# A nanobody against an Oscillospiraceae cupin

An arginine projects from a β-strand of this cupin domain-containing protein from Oscillospiraceae, placing a positive charge in a site made of strands and loops. The binder facing it is a 118-residue nanobody. All the structures and binding outcomes here are computed predictions, not measurements.

Target sequence: MTLMCIPVGGDIGVEIHPDTDQCIRVEAGRAIVRMGACKDKLEHCHQLAAGDTVFVPCGTWHNICNVGSSPLKLSSIYVPPHHPRGTIHRTKAEAERAEH

Starting nanobody: QVKLEESGGGLVQAGGSLRLSCAASGSLDSIDLVGWFRQAPGKEREFVADILIKTGNTYYADSVKGRFTIYRDNYKNTVYLQMNSLKPEDTAVYYCNAWSSKKSRAYWGQGTQVTVSS

This is the structural model for those sequences.
Amino acid sequence: MTLMCIPVGGDIGVEIHPDTDQCIRVEAGRAIVRMGACKDKLEHCHQLAAGDTVFVPCGTWHNICNVGSSPLKLSSIYVPPHHPRGTIHRTKAEAERAEH
Amino acid sequence: QVKLEESGGGLVQAGGSLRLSCAASGSLDSIDLVGWFRQAPGKEREFVADILIKTGNTYYADSVKGRFTIYRDNYKNTVYLQMNSLKPEDTAVYYCNAWSSKKSRAYWGQGTQVTVSS
Repeated sequence: MTLMCIPVGGDIGVEIHPDTDQCIRVEAGRAIVRMGACKDKLEHCHQLAAGDTVFVPCGTWHNICNVGSSPLKLSSIYVPPHHPRGTIHRTKAEAERAEH
Repeated sequence: QVKLEESGGGLVQAGGSLRLSCAASGSLDSIDLVGWFRQAPGKEREFVADILIKTGNTYYADSVKGRFTIYRDNYKNTVYLQMNSLKPEDTAVYYCNAWSSKKSRAYWGQGTQVTVSS
């Protein structure tokens, strides 16, 4: 699990994790997540607030921006791909049952 | 450069309604998100509502859900905040805010005062 604090008006930077899925939870603040197949075209955009979770599949370009008025605090967990892609709010218990 | 101009603030009795407007001008093609924050005296600025320009998706703070509605005018570069069932606790300066992901930059209006009397 990785913890991040993003200053007001900041972002994590556009990145990609080719071999690992990522589950990101907003612990405090307001954010938007942008995702896409191409580094230069992050076409999917979603608003996030504290308590929200987003699942970023491996091989997906993404960025998270602090659009709030206070520091944005994020926690993230990196997960090997299990499938299917696009699963939202997946729990570890559900993933373990699906693998069996 | 992006400029945001708020209007529609004023004095209203509890239970009443106001509509705030945020008119945007300048280089708007990179604006992803427009919304409202508010700040009461002695308190931190807090999120109220926002709208994604491309999709129209809205998001509301819990304290205003069901009472406030954010929307945009399809013919103008204007975002509105309809505020119904106003309470004295809604008294604050309301700020329009816009976010550009391409420029990694927020833009703020000067604010408009909303005062709700009991």

Numbering runs sequentially along each chain, without an antibody scheme. That arginine, target Arg30, forms a salt bridge with binder Asp50 and lies against binder Phe47 and Tyr59. CDR2 gathers around target Gln47, while Trp99 in CDR3 meets target Gly9, Cys65 and Val67. The framework covers target Gly68 and Ser69. Each variant is made from the best design so far, called the parent.

## The aromatics of CDR2 and CDR3

For the Y59I variant, predicted binding deteriorates. Binder Tyr59 spans target Arg30, Gln47 and Ala49 and hydrogen-bonds to target Asp52. Isoleucine, shorter and without a hydroxyl, reaches only Gln47, which probably accounts for the loss. Tyrosine stays.

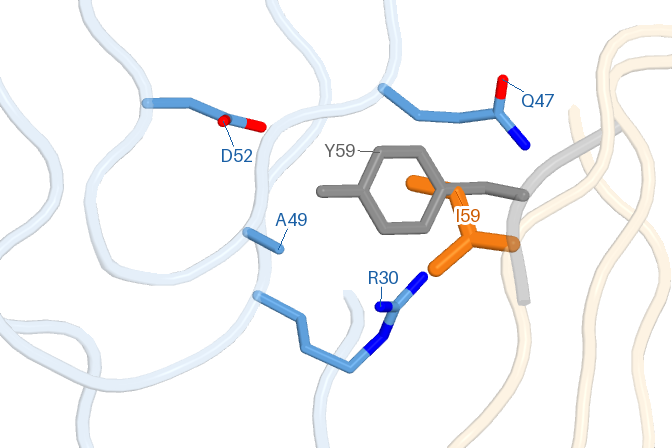
Y59I beside target Arg30, Gln47, Ala49 and Asp52, with the old side chain gray, the new one orange and the target blue. The close-ups each come from a single predicted structure, whose polar contacts are dashed; some don't hold up in repeat predictions, and the text doesn't count them.

The next change is W99Y, and the modelled hold on the target is tighter. Tyrosine keeps the tryptophan's packing and adds hydrogen bonds to the backbone of target Gly9 and Gly10, where the absence of side chains should ease access. Binder Asp32 and Ser101 also gain polar contacts with target Arg34, as does binder Ser104 with target Asp11, although Tyr59 loses its hydrogen bond. This variant becomes the parent.

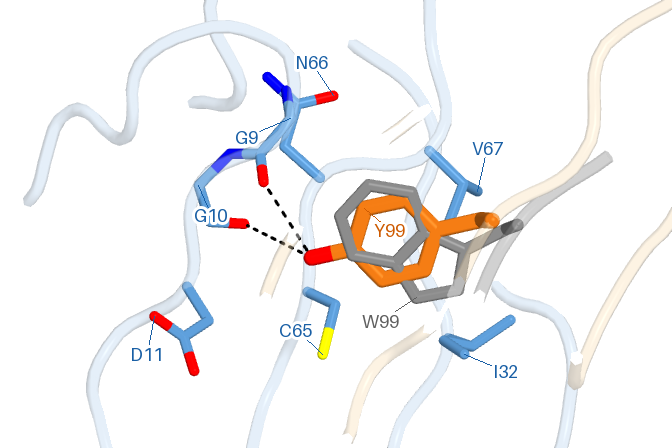
W99Y among target Gly9, Gly10, Cys65 and Val67.

Under D50R, L52E and Y99W together, computed affinity drops sharply, and the parent stands. No reliable pose emerges, so there are no new contacts to read. Arginine in place of binder Asp50 would plausibly repel target Arg30, but the variant also puts a charge where binder Leu52 packed and reverses the previous gain.

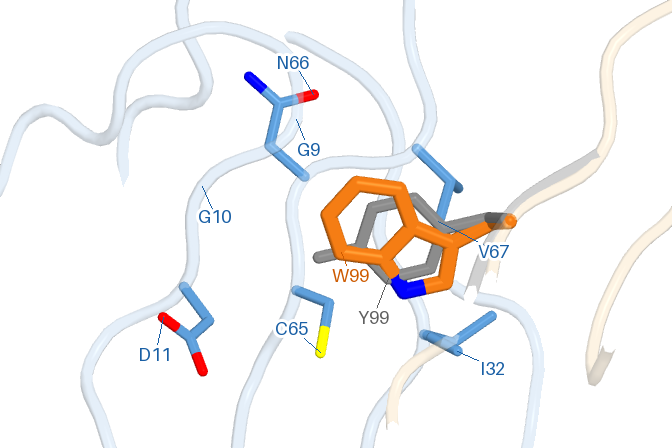
Y99W near target Gly9, Cys65 and Val67, with the variant laid onto the parent's pose.

## The leucines around target Gln47

The L33V mutant is expected to bind about as well as the parent. In CDR1, valine keeps the leucine's contact with target Val67 and exchanges target Gln47 for target Ile32, apparently an even trade. The parent keeps leucine.

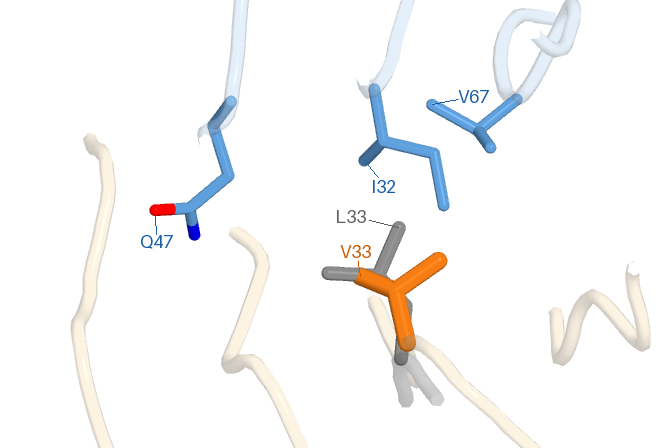
L33V with target Ile32, Gln47 and Val67.

Adding L52I to the binder should make little difference to predicted binding. Like leucine, isoleucine rests on target Cys45 and Gln47, and its extra contact with target His46 brings no evident benefit. It is not carried forward.

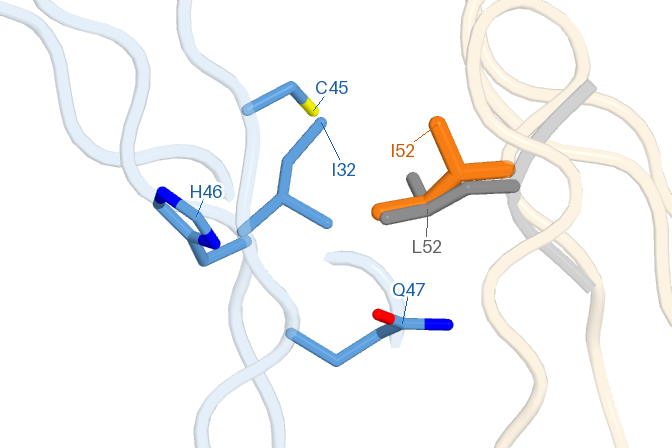
L52I beside target Cys45, His46 and Gln47.

As for the L52M variant, it is predicted to bind far worse and is dropped. Methionine still touches target Cys45 and Gln47, so the local contacts do not explain the fall. Farther off, binder Tyr99 picks up target Ile32 but loses its hydrogen bond to Gly9, and binder Ser104 loses its bond to target Asp11. The longer side chain may shift how the nanobody sits.

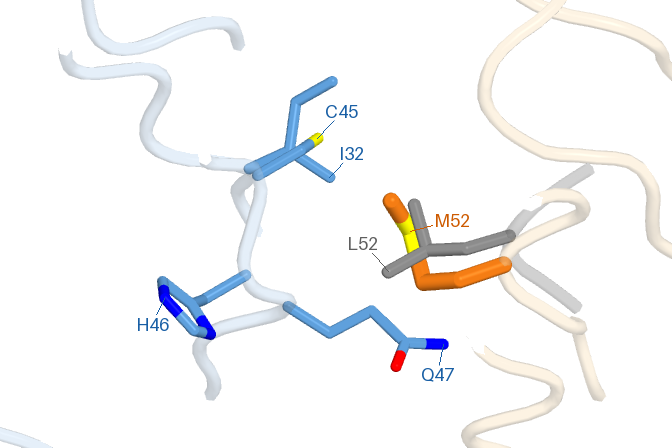
L52M beside target Ile32, Cys45, His46 and Gln47.

## Across the CDRs

For the variant combining L33V, K102E and S104R, modelled binding improves. In CDR3, Arg104 turns the serine's hydrogen bond with target Asp11 into a salt bridge, while position 102 makes no lasting contact before or after. Binder Val33 touches only target Val67. Binder Tyr59 regains its bond to target Asp52, and Tyr99 loses its bond to target Gly9. The salt bridge is an attractive explanation, since L33V alone was neutral, but no variant isolates it. All three mutations pass into the new parent.

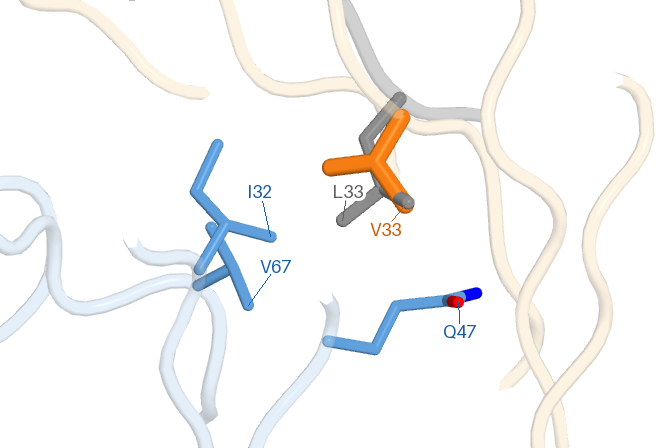
L33V against target Ile32, Gln47 and Val67.

With the changes D50V, I51Y and Y59Q, the predicted hold is much looser. The complex cannot be placed with confidence, and the variant is discarded. Valine cannot reproduce binder Asp50's salt bridge to target Arg30 or its side-chain hydrogen bonding, and glutamine lacks Tyr59's broad ring. Binder Ile51 only grazed target Gln47, though a bulkier residue there might disturb CDR2.

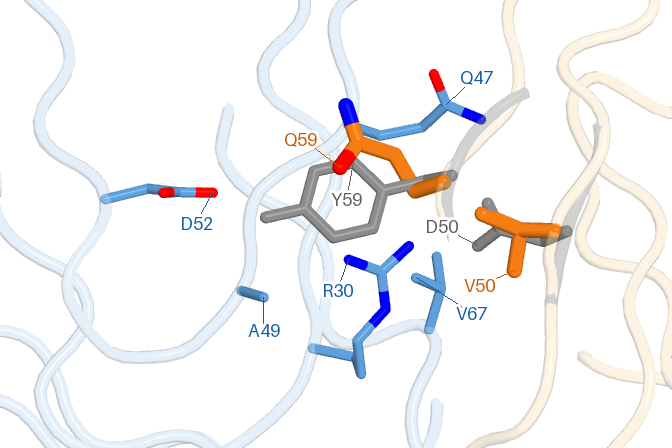
Y59Q and D50V near target Arg30, Gln47 and Asp52, superposed on the parent's pose.

Under N57L, T58V and Y99E, expected affinity falls steeply, again with no trustworthy pose. In the parent, binder Asn57 bonds through its backbone to target Gln47, which Thr58 merely brushes. Glutamate at 99 would bring a charge onto target Gly9, Cys65 and Val67, a patch that probably prefers a ring, but the CDR2 mutations may contribute too. None is kept.

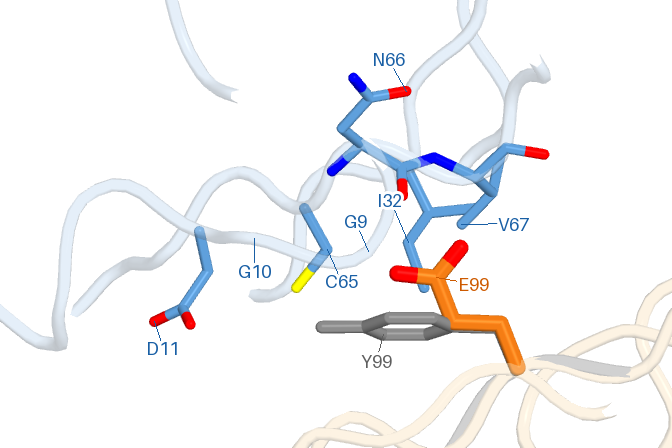
Y99E near target Gly9, Asp11, Cys65 and Val67, overlaid on the parent's pose.

The N97Y mutant is predicted to bind less tightly than the parent and is set aside. Asn97 in CDR3 hardly reaches target Val67, whereas tyrosine packs against it and hydrogen-bonds to its backbone. Meanwhile binder Ser101 loses its packing against target Arg34. The ring may displace CDR3, but the contacts give no clear explanation.

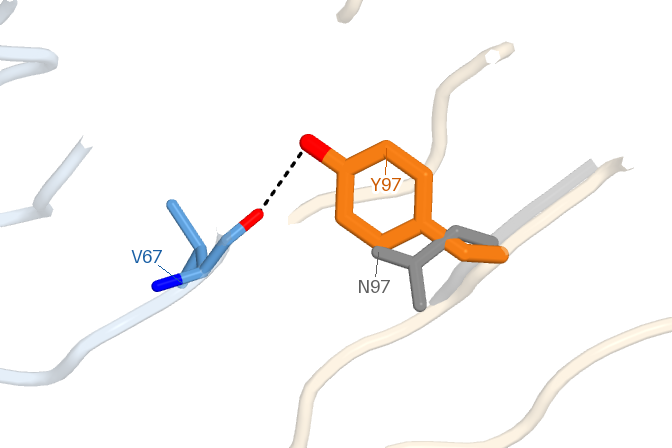
N97Y next to target Val67.

Adding D50L, T58S and Y99N should make binding much weaker in the prediction, so the parent is retained. No dependable complex is found. Binder Thr58 was peripheral, but the other mutations remove both the charge paired with target Arg30 and the ring lying on target Cys65 and Val67. Either loss could matter.

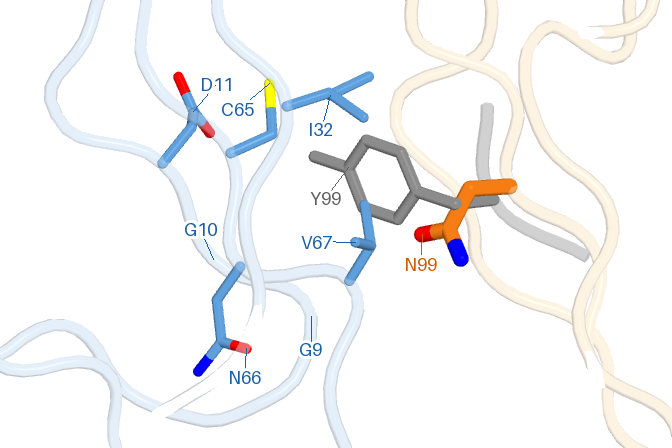
Y99N near target Gly9, Cys65 and Val67, placed on the parent's pose.

## The face of the target's strands

As for L52T, it is computed to bind far worse, and leucine stays. The pose becomes uncertain with this mutation alone. Threonine is smaller and more polar than binder Leu52 and may cover target Cys45 and Gln47 poorly. With isoleucine tolerated and methionine not, the position seems to need a branched hydrocarbon of leucine's size.

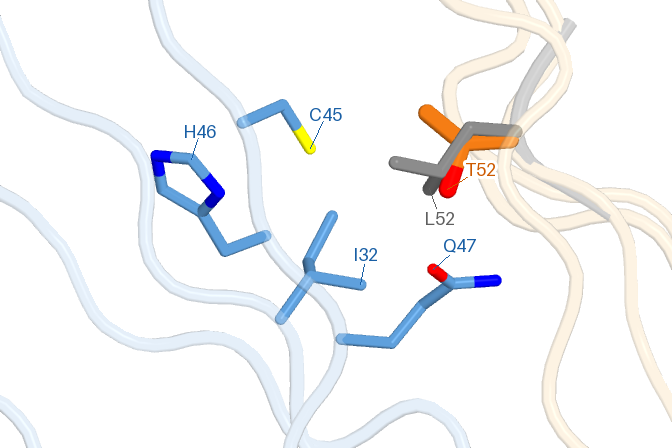
L52T by target Cys45, His46 and Gln47, laid onto the parent's pose.

For the I51P, L52M and Y59F variant, predicted binding deteriorates greatly. It has no convincing pose and goes no further. Methionine was already harmful alone, proline may distort the binder's CDR2 strand, and phenylalanine lacks the hydroxyl for bonding to target Asp52. Their shares cannot be separated.

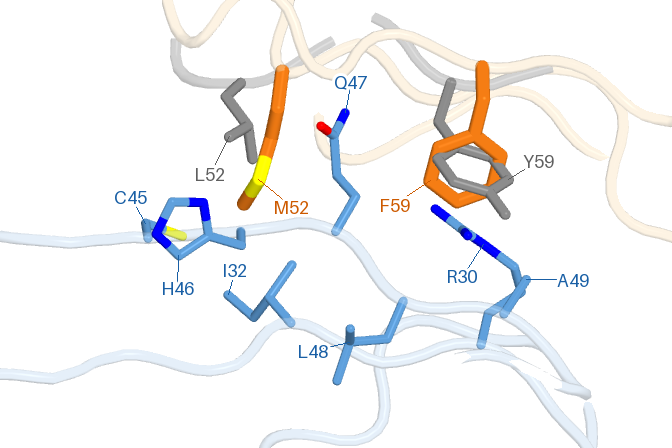
Y59F and L52M near target Arg30, Cys45, Gln47 and Ala49, superposed on the parent's pose.

The next change is D32M, and the modelled hold is looser. In CDR1, Asp32 touches target Ile32 and forms a salt bridge with target Arg34. Methionine packs against both and against target Cys65, but the charge pair is gone, as is binder Ser101's hydrogen bond to Arg34. Extra packing apparently does not repay those losses, and aspartate stays.

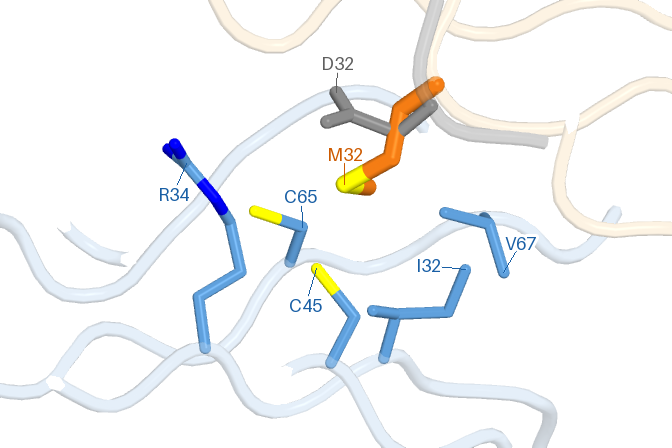
D32M with target Ile32, Arg34 and Cys65.

## CDR3 and the target's loops

Under T58G, Y99W and R105Y, computed affinity moves far downward, leaving the parent in place. Binder Gly58 skims target Gln47 as threonine did, and Tyr105 loses the arginine's faint contact with target Gly9. Trp99 spreads onto target Gly10 and Asp11, yet binder Tyr59 loses its bond to target Asp52 and binder Trp108 leaves target Ser69. This agrees with the earlier preference for tyrosine at 99, without isolating it.

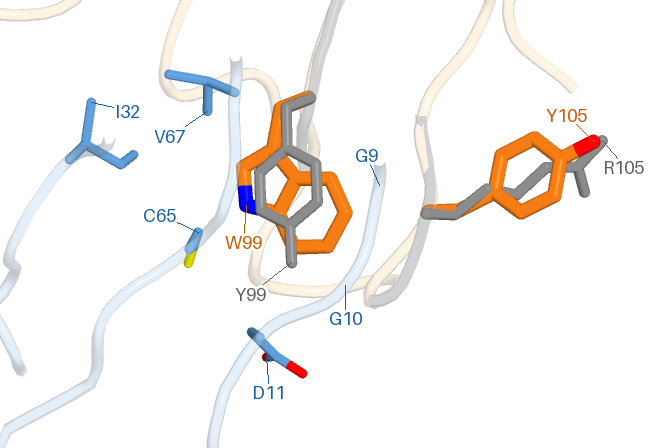
Y99W and R105Y near target Gly9, Gly10, Asp11 and Val67, with the parent laid onto the variant's pose.

The A106L mutant is expected to bind more tightly than the parent and is carried forward. Binder Ala106 made no consistent contact, whereas leucine reaches target Gly9 and Val67, plausibly filling space between the two loops. Binder Tyr99 gives up Gly9, but binder Val33 gains target Ile32, Trp108 gains target Gly68, and Asn97 hydrogen-bonds to the backbone of target Val67.

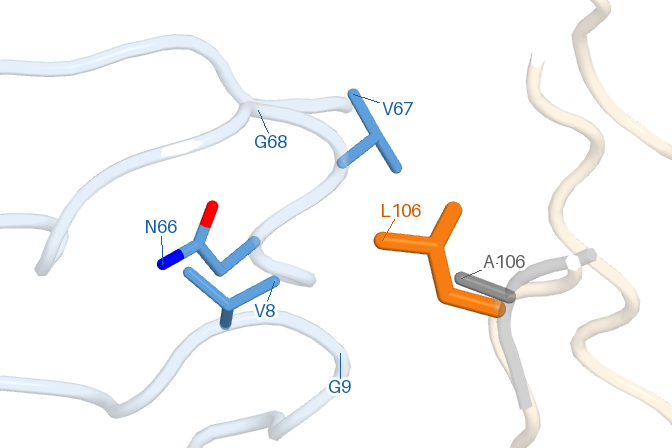
A106L among target Val8, Gly9, Asn66, Val67 and Gly68.

## The whole interface

The best design carries L33V, W99Y, K102E, S104R and A106L, and is predicted to bind far better than the starting nanobody, with a confidently modelled interface.

Final nanobody: QVKLEESGGGLVQAGGSLRLSCAASGSLDSIDVVGWFRQAPGKEREFVADILIKTGNTYYADSVKGRFTIYRDNYKNTVYLQMNSLKPEDTAVYYCNAYSSEKRRLYWGQGTQVTVSS

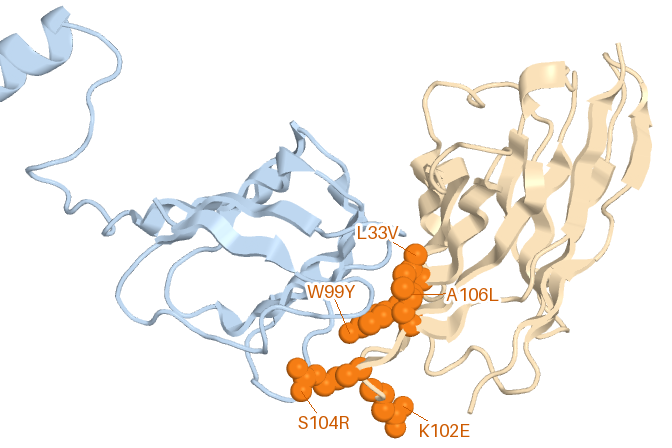
The final complex, with the target pale blue, the binder pale orange and the side chains that differ from the start as orange spheres.

The predictions favor a binder that answers this target's charges: aspartate at 32 for target Arg34 and, on the evidence of combined mutations only, aspartate at 50 for target Arg30 and arginine at 104 for target Asp11. Around target Gln47, they favor leucine or isoleucine at binder 52 and tyrosine at 59. Around target Val67, they favor tyrosine over tryptophan at binder 99 and leucine over alanine at 106, with either leucine or valine acceptable at 33. Framework Phe37, Arg45, Phe47 and Trp108 also touch the target, though none was varied.

The models disfavor methionine or threonine at binder 52, isoleucine at 59, tyrosine at 97 and methionine at 32, along with every combination tried that removes Asp50 or Tyr99. Added bulk is favored where it reaches uncovered nonpolar surface, and appears best avoided where it costs a salt bridge or unsettles neighboring contacts.